The target is the bacterial large ribosomal subunit protein uL18, or a domain of it: MAKLTRKQRLSRRHRRIRKHVSGTPERPRLFVRRSLRHMVACLIDDVEGKTLLALTTDSAKFRAAVSGSKTSQAEALGTCLAEKAKEQGITRVVFDRGGHPYHGRVKALAEKARENGLEF

The starting binder is a 124-residue nanobody (VHH): QVQLQESGGGLVQAGGSLRLSCTTSGFTSGFFSLSWFRQAPGEEREFVGAIWYKNGGTDYADSVKGRFTISRDNAKNTFYLQMNSLKTEDTAVYYCAKIVLYVEGDGFVSEAYWGQGTQVTVSS

Here is the predicted structure of the unmutated complex.
């Protein structure tokens, strides 16, 4: 039996999370994806099948403003996402760590989102 | 209007220490860093280090790690660059900056606000 690839193992864990984590317009799903170099964070309404907000560290404008560690970049992403969400009237979310463990960059993003007013 | 003022530059002997100050004013929302850059004659402006607004996290260029420290005093709207074990290669004009990152539409926007610069000269 061939072993699961890294991507396949991540997908399995994420499918397990999704059985219990779903977003609504009133409480969207904060989905985080982490790669070796970058992160993406999205607010998703699973009822309507809509992405309400999607931000990535893989952008020239982000890189111009944030120099430093990947953890510092995750913190910036969480801060900006939370502030934009509040401008759109979103204060409550359900966190979807995307199959990643809750530490490192994922934790840094989540903690900054909480510090800036997202409840989850 | 965001404004920044550097102070504390001057002449210092190699191996010595110097502390630069940057006083900030004006409001910005969003994520921002308070940063130091430097520029030697004929060279591009280079990153020295930064401290982040909300969590106080810091980052440094490899060339200054272990020798330079950034700190802030929020009550005075001031942040500092403590420079120790100075080398002649540290000679430059030092600029403080506030670099703001925010979301507009569906993407990031960044803006930088600069001070006027302060000369640091390290003699052998």
């Amino acid at each position: 039996m061939a072993k699961l690839t890294r991507k396949q193992r991540l997908s399995r864990r994420h499918r397990r999370i999704r059985k219990h984590v779903s977003g609504t317009p009133e409480r969207p799903r904060l989905f985080v994806r982490r790669s070796l170099r970058h992160m993406v964070a999205c607010l998703i309404d699973d009822v309507e099948g809509k992405t309400l907000l999607a931000l990535t560290t893989d952008s020239a404008k982000f890189r111009a403003a944030v120099s430093g560690s990947k953890t510092s970049q995750a913190e910036a992403l969480g801060t900006c996402l939370a502030e934009k969400a509040k401008e759109q009237g979103i204060t409550r979310v359900v966190f979807d760590r995307g199959g990643h463990p809750y530490h490192g960059r994922v934790k840094a993003l989540a903690e900054k989102a909480r510090e800036n007013g997202l409840e989850f | 209007q965001v404004q920044l003022q550097e102070s504390g530059g001057g002449l210092v002997q190699a191996g010595g220490s110097l502390r630069l100050s940057c006083t900030t004013s004006g409001f910005t929302s969003g994520f921002f860093s308070l940063s130091w850059f430097r520029q030697a004659p004929g060279e591009e402006r280079e990153f020295v280090g930064a401290i982040w607004y909300k969590n106080g996290g810091t980052d440094y260029a490899d060339s200054v790690k272990g020798r330079f420290t950034i700190s802030r005093d929020n009550a005075k709207n001031t942040f500092y660059l403590q420079m120790n074990s100075l080398k002649t290669e540290d000679t430059a004009v030092y600029y403080c900056a506030k670099i703001v990152l925010y979301v507009e539409g569906d993407g990031f926007v960044s803006e930088a606000y600069w001070g006027q610069g302060t000369q640091v000269t390290v003699s052998s």

The target site combines a strand, Leu52 to Thr56, a helical stretch, Lys61 to Ala65, the loop residues Val66 and Ser67, and helical residues between Glu75 and Lys84. Numbering is sequential along each chain and follows no antibody scheme. All structures and binding outcomes here are computed predictions, not measurements.

Each candidate is made from, and compared with, the best design so far, called the parent. Mutations always refer to the binder. The first parent is the starting nanobody, which has no reliable modelled position on the target.

## Candidate 1: Asn55Thr + Asp59Leu + Val103Glu

Asn55Thr + Asp59Leu + Val103Glu removes a negative charge from CDR2 and adds one to CDR3, at residues whose contacts are unknown. The predicted effect on binding, judged against the parent, is a reduction. The binder's placement remains uncertain, and the three mutations are dropped without any one being singled out.

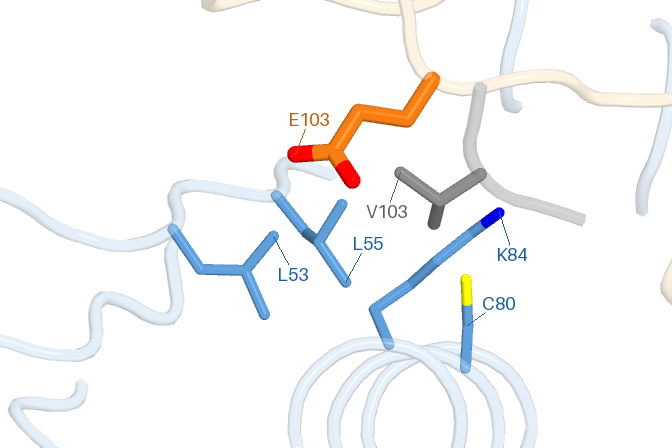
Val103Glu is shown with target Leu53, Leu55, Cys80 and Lys84, with the old side chain in gray, the new one in orange and target residues in blue. Here and below, any dashes link polar atoms that lie close in one sampled model; the description keeps to bonds found in a majority of the models.

## Candidate 2: Phe31Tyr

Phe31Tyr adds a hydroxyl to an aromatic ring in CDR1. For this variant, we expect binding to be about on par with the parent's. No dependable contacts emerge from this conservative change, and the parent is retained.

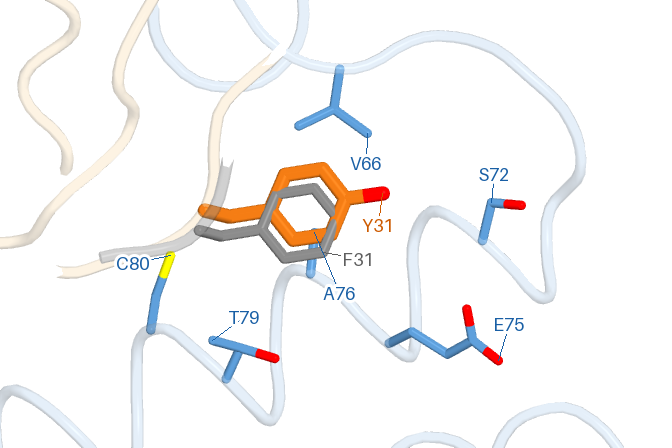
Phe31Tyr is shown with target Val66, Ala76, Thr79 and Cys80.

## Candidate 3: Lys54Ile

Lys54Ile replaces a flexible, positive CDR2 side chain with a branched hydrophobic one. Binding is expected to decrease relative to the parent. The complex is too uncertain to show why, and Lys54 stays.

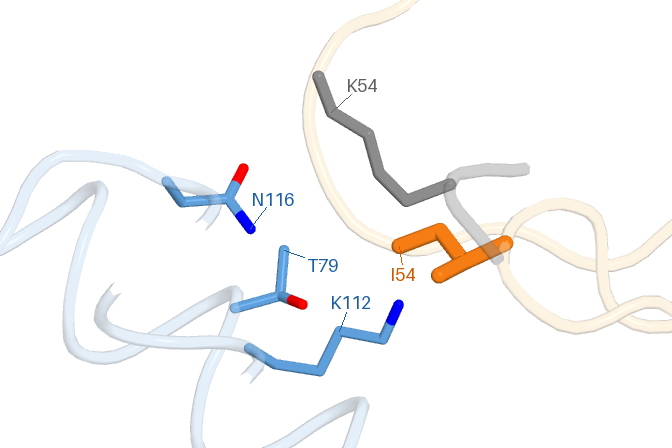
Lys54Ile is shown with target Thr79, Lys112 and Asn116.

## Candidate 4: Ser110Asp

Ser110Asp puts a carboxylate in place of a hydroxyl in CDR3. Its modelled effect is a reduction in binding against the parent. Neither residue has an identifiable target partner, and the mutation is discarded.

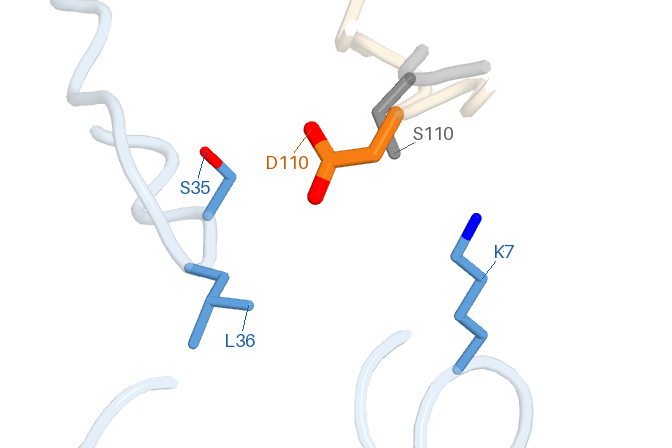
Ser110Asp appears with target Lys7, Ser35 and Leu36, with the parent laid onto the new pose.

## Candidate 5: Gly30Arg + Leu101Asp + Gly105Arg

Gly30Arg + Leu101Asp + Gly105Arg introduces one charge in CDR1 and two in CDR3. We expect this variant to bind more weakly than the parent. Losing two glycines and a hydrophobic side chain could alter the loops, but there is no settled interface to support that reading. The set is dropped.

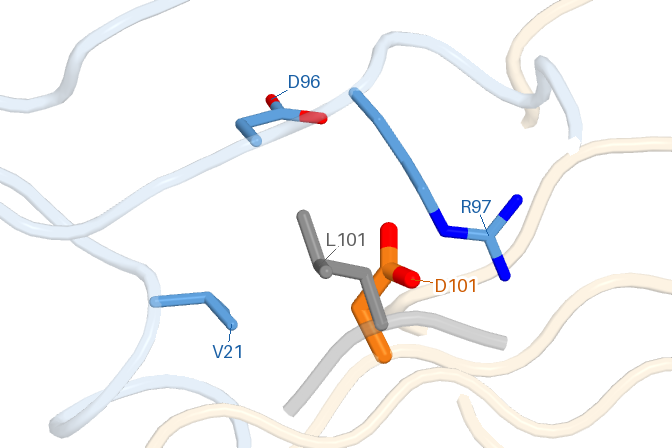
Leu101Asp appears with target Val21, Asp96 and Arg97, with the parent laid onto the new pose.

## Candidate 6: Gly30Arg + Asn55Ala + Phe108Thr

Gly30Arg + Asn55Ala + Phe108Thr adds a charge to CDR1, trims an amide from CDR2 and removes an aromatic ring from CDR3. With these mutations, binding is predicted to fall relative to the parent. Their effects cannot be separated, the docking stays unresolved, and none is kept.

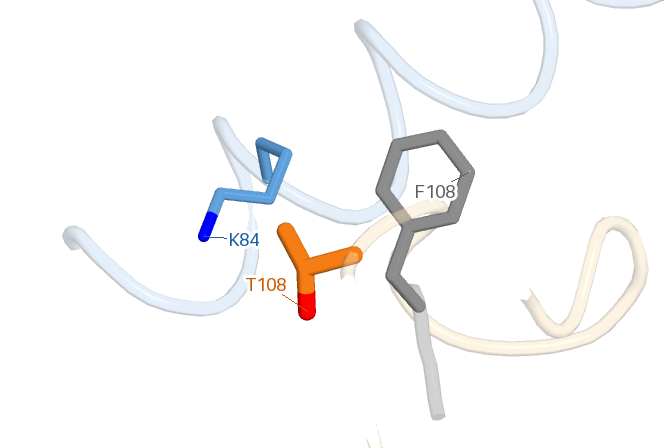
Phe108Thr appears with target Lys84, with the parent superposed on the new pose.

## Candidate 7: Val103Tyr

Val103Tyr exchanges a compact aliphatic CDR3 residue for a large aromatic one. The computed effect, judged against the parent, is reduced binding. The extra bulk may be hard to accommodate, although no reliable contacts show this. Val103 stays.

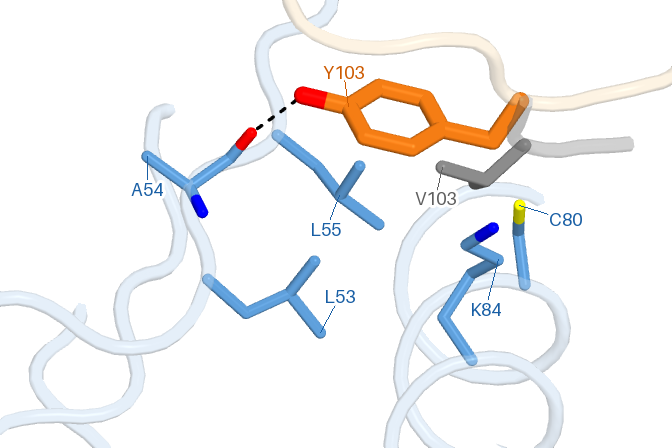
Val103Tyr is shown with target Leu53, Ala54, Leu55, Cys80 and Lys84.

## Candidate 8: Ser33Asp

Ser33Asp makes a small, neutral CDR1 residue acidic. Here we expect weaker binding than the parent's. The cause cannot be traced to any contact, and Ser33 is retained.

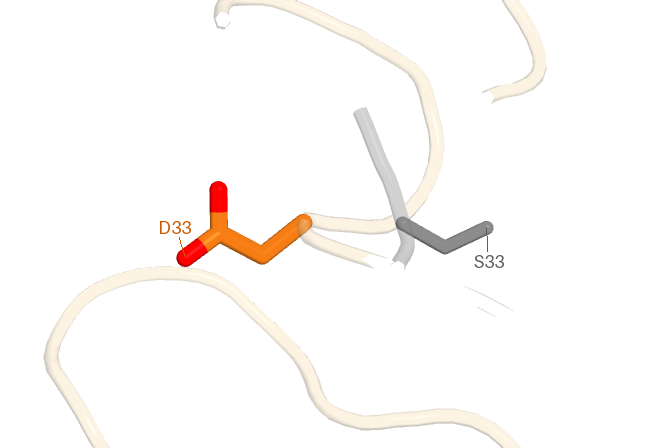
Ser33Asp appears with the parent laid onto the new pose and no target residue close enough to draw.

## Candidate 9: Asp59Tyr + Ile99Leu + Phe108Met

Asp59Tyr + Ile99Leu + Phe108Met swaps a CDR2 acid for an aromatic residue and reshapes two hydrophobic side chains in CDR3. Binding is expected to decline relative to the parent. The binder still lacks a well-defined placement, so the loss is unexplained, and the parent stands.

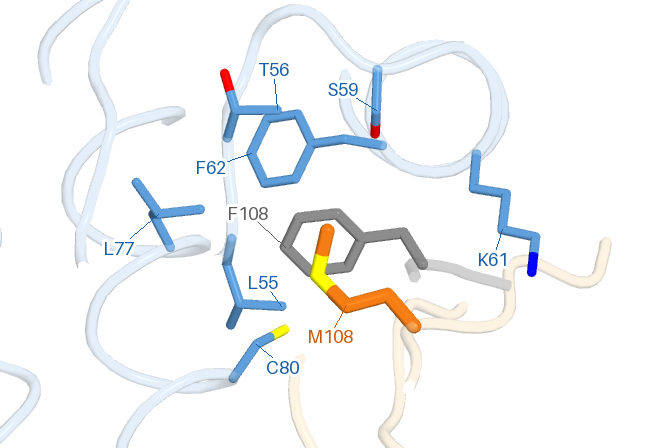
Phe108Met is shown with target Leu55, Phe62, Leu77 and Cys80.

## Candidate 10: Leu101Phe

Leu101Phe keeps a CDR3 position hydrophobic but makes it larger and flatter. The predicted effect on binding is a reduction from the parent's level. Shape may matter as well as hydrophobicity, though the uncertain structure cannot confirm it. Leu101 stays.

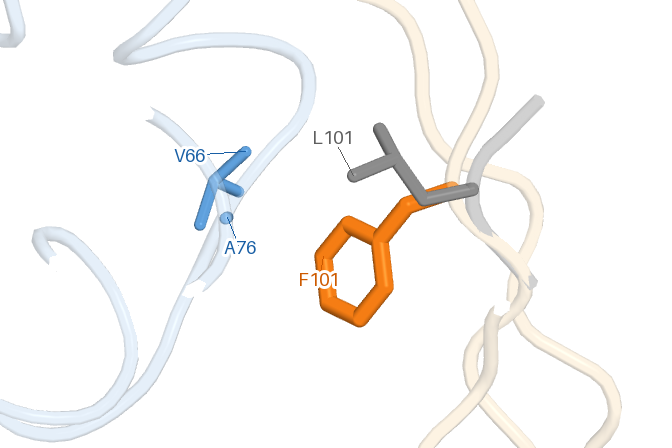
Leu101Phe appears with target Val66 and Ala76, with the parent superposed on the new pose.

## Candidate 11: Trp52Tyr

Trp52Tyr replaces a CDR2 indole, which has no assignable contacts, with a smaller phenol. For this variant, we expect binding to be far stronger than the parent's.

The binder now takes a defined position, with Tyr52 resting against target Ala65, Val66 and Ser67, where a helix gives way to a loop. A single ring plausibly fits these short side chains better than the wider indole does, allowing the other binder loops to settle. This candidate becomes the parent.

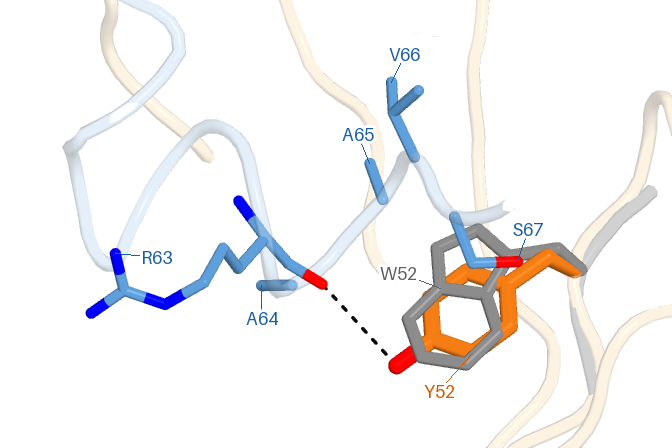
Trp52Tyr appears with target Arg63 to Ser67, with the previous binder laid onto the new pose.

## Candidate 12: Phe108Met

Phe108Met, now made alone, alters a CDR3 ring that sits among target Leu55, Phe62, Leu77 and Cys80. Binding is expected to decrease sharply relative to the parent.

The binder can no longer be placed reliably. These target residues form a hydrophobic patch where the strand and helices meet, and flexible methionine probably cannot fill it as a broad, rigid ring does. Phe108 is retained.

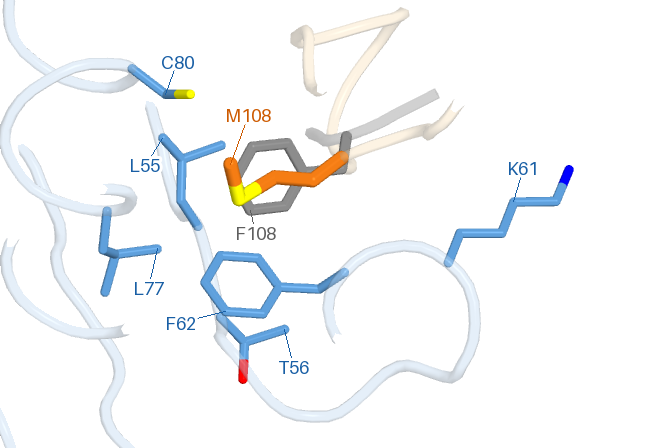
Phe108Met is shown with target Leu55, Thr56, Lys61, Phe62, Leu77 and Cys80.

## Candidate 13: Ile99Met + Val103Met + Ser110Trp

Ile99Met + Val103Met + Ser110Trp changes three CDR3 residues. In the parent, Ile99 touches target Ala64, Val103 lies against target Leu55 and Lys84, and Ser110 meets target Lys61. The predicted effect on binding is a large reduction.

The defined binding arrangement is lost. Each replacement is longer or bulkier than the original, so crowding is a reasonable inference, but no single mutation can be blamed. All three are discarded.

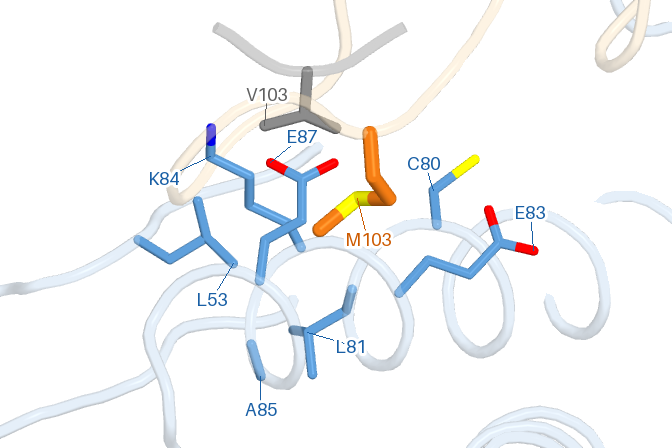
Val103Met appears with target Leu53, Cys80, Leu81 and Lys84, with the variant laid onto the parent's pose.

## Candidate 14: Ser110Ala

Ser110Ala removes the hydroxyl from the CDR3 residue that lies against target Lys61. We expect this variant to bind more strongly than the parent.

Ala110 keeps the same partner. Lysine has a hydrocarbon stem below its charged tip, and a methyl group may suit that stem better than a hydroxyl that must shed water. A preference for a small, nonpolar residue also fits the earlier losses with aspartate and with the set containing tryptophan. The new parent carries Trp52Tyr + Ser110Ala.

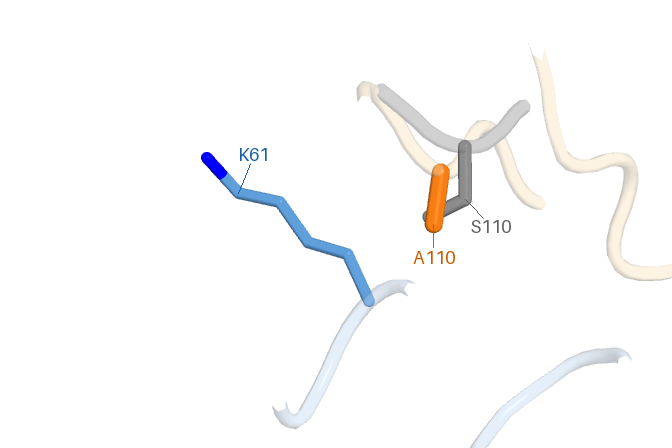
Ser110Ala is shown with target Lys61.

## Candidate 15: Phe108Thr

Phe108Thr substitutes a short, polar side chain for the ring contacting target Leu55, Phe62, Leu77 and Cys80. With this mutation, predicted binding falls far below the parent's.

As with methionine, the binder's position becomes uncertain. Since both a nonpolar and a polar replacement fare badly, the patch seems to need the ring's size and shape as well as its hydrophobicity. Phe108 stays.

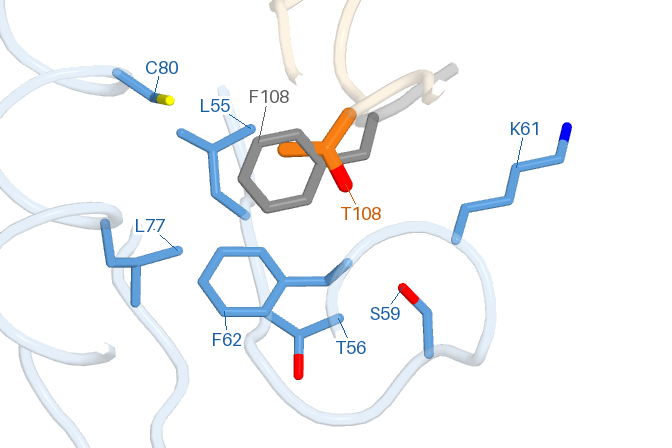
Phe108Thr is shown with target Leu55, Thr56, Phe62, Leu77 and Cys80.

## Candidate 16: Gly30Tyr

Gly30Tyr adds a large side chain at a CDR1 position that makes no consistent contact with the target. The computed effect on binding, judged against the parent, is a large reduction.

Tyr30 finds no regular partner either, so contacts do not explain the result. Glycine may permit a backbone shape that positions neighbouring Phe31. That would fit the losses in both Gly30Arg candidates, although they carry other mutations too. Gly30 is retained.

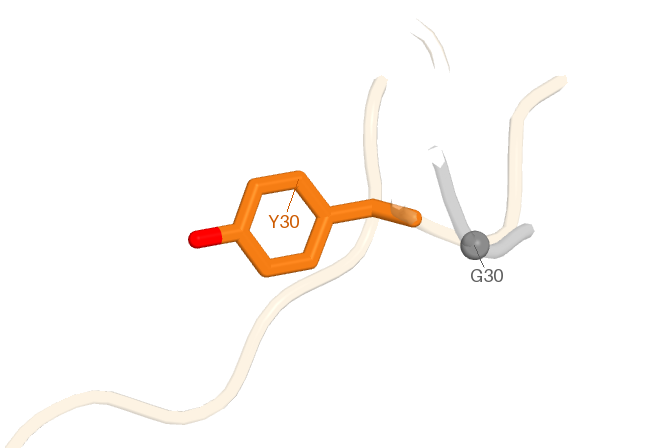
Gly30Tyr is shown with no target residue near enough to draw.

## Candidate 17: Phe31Tyr + Asn55Ser + Asp106Gly

Phe31Tyr + Asn55Ser + Asp106Gly alters one residue in each CDR. Phe31 lies against target Val66, Ala76, Thr79 and Cys80, Asn55 hydrogen-bonds to the backbone of target Ser67, and Asp106 shares a backbone-to-backbone hydrogen bond with target Ala54. For this variant, we expect stronger binding than the parent's.

Tyr31 covers the same surface, Ser55 hydrogen-bonds to target Ser67, and Gly106 preserves the backbone bond to target Ala54. Elsewhere, the backbone of binder Val103 gains a hydrogen bond to target Lys84. Glycine may let CDR3 adjust along the target strand, or the shorter serine may fit the target loop better. Phe31Tyr alone is about neutral in the starting nanobody, but that is a different background, so the gain belongs to the set. All three are carried forward.

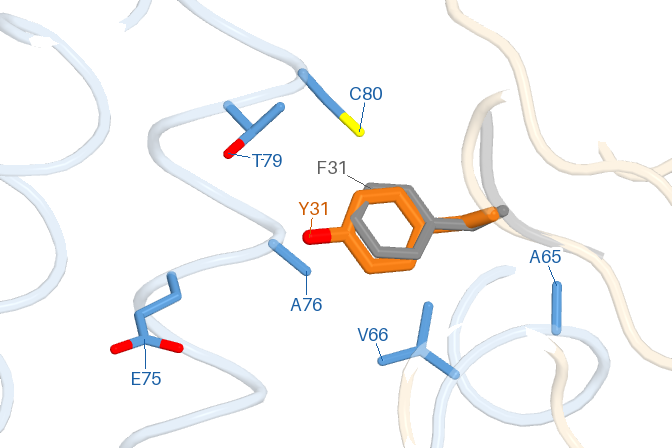
Phe31Tyr is shown with target Ala65, Val66, Glu75, Ala76, Thr79 and Cys80.

## The final design and the target's preferences

The best design overall is candidate 17, which carries Phe31Tyr + Trp52Tyr + Asn55Ser + Asp106Gly + Ser110Ala. Its interface is modelled with confidence, and its predicted binding is far stronger than the starting nanobody's.

Its sequence is: QVQLQESGGGLVQAGGSLRLSCTTSGFTSGYFSLSWFRQAPGEEREFVGAIYYKSGGTDYADSVKGRFTISRDNAKNTFYLQMNSLKTEDTAVYYCAKIVLYVEGGGFVAEAYWGQGTQVTVSS

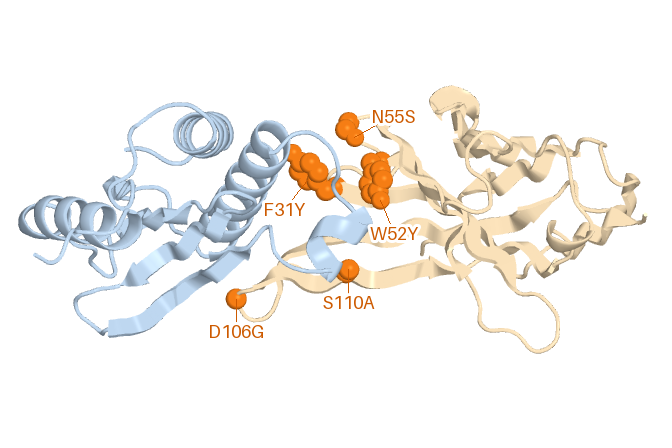
The whole final complex is shown with the target in pale blue, the binder in pale orange and the side chains that differ from the start as orange spheres.

The predictions favor an interface built around aromatic side chains. Binder Phe108 occupies the largely hydrophobic patch of target Leu55, Thr56, Phe62, Leu77 and Cys80, and neither methionine nor threonine can stand in for it. Position 52 favors tyrosine over tryptophan against target Ala65 to Ser67, the only single mutation to give a large predicted gain. At position 31, either phenylalanine or tyrosine covers target Val66 and the adjacent helix.

Around these rings, the predictions favor aliphatic or small residues. Binder Ile99 meets target Ala64, Leu101 meets target Phe62, Val103 meets target Leu55 and Lys84, and alanine is preferred to serine at position 110 beside target Lys61. Binder Ser33 and Ser55 hydrogen-bond to the target's Ala64 backbone and Ser67, respectively. The backbones of binder Val103 and Gly106 add bonds to target Lys84 and Ala54.

The predictions argue against losing the ring at position 108 and against adding bulk at Gly30, even though that glycine has no lasting target contact. They also disfavor larger side chains at 101 and 103, aspartate at 33 or 110, and isoleucine at 54, although that evidence comes mainly from candidates whose position on the target is uncertain.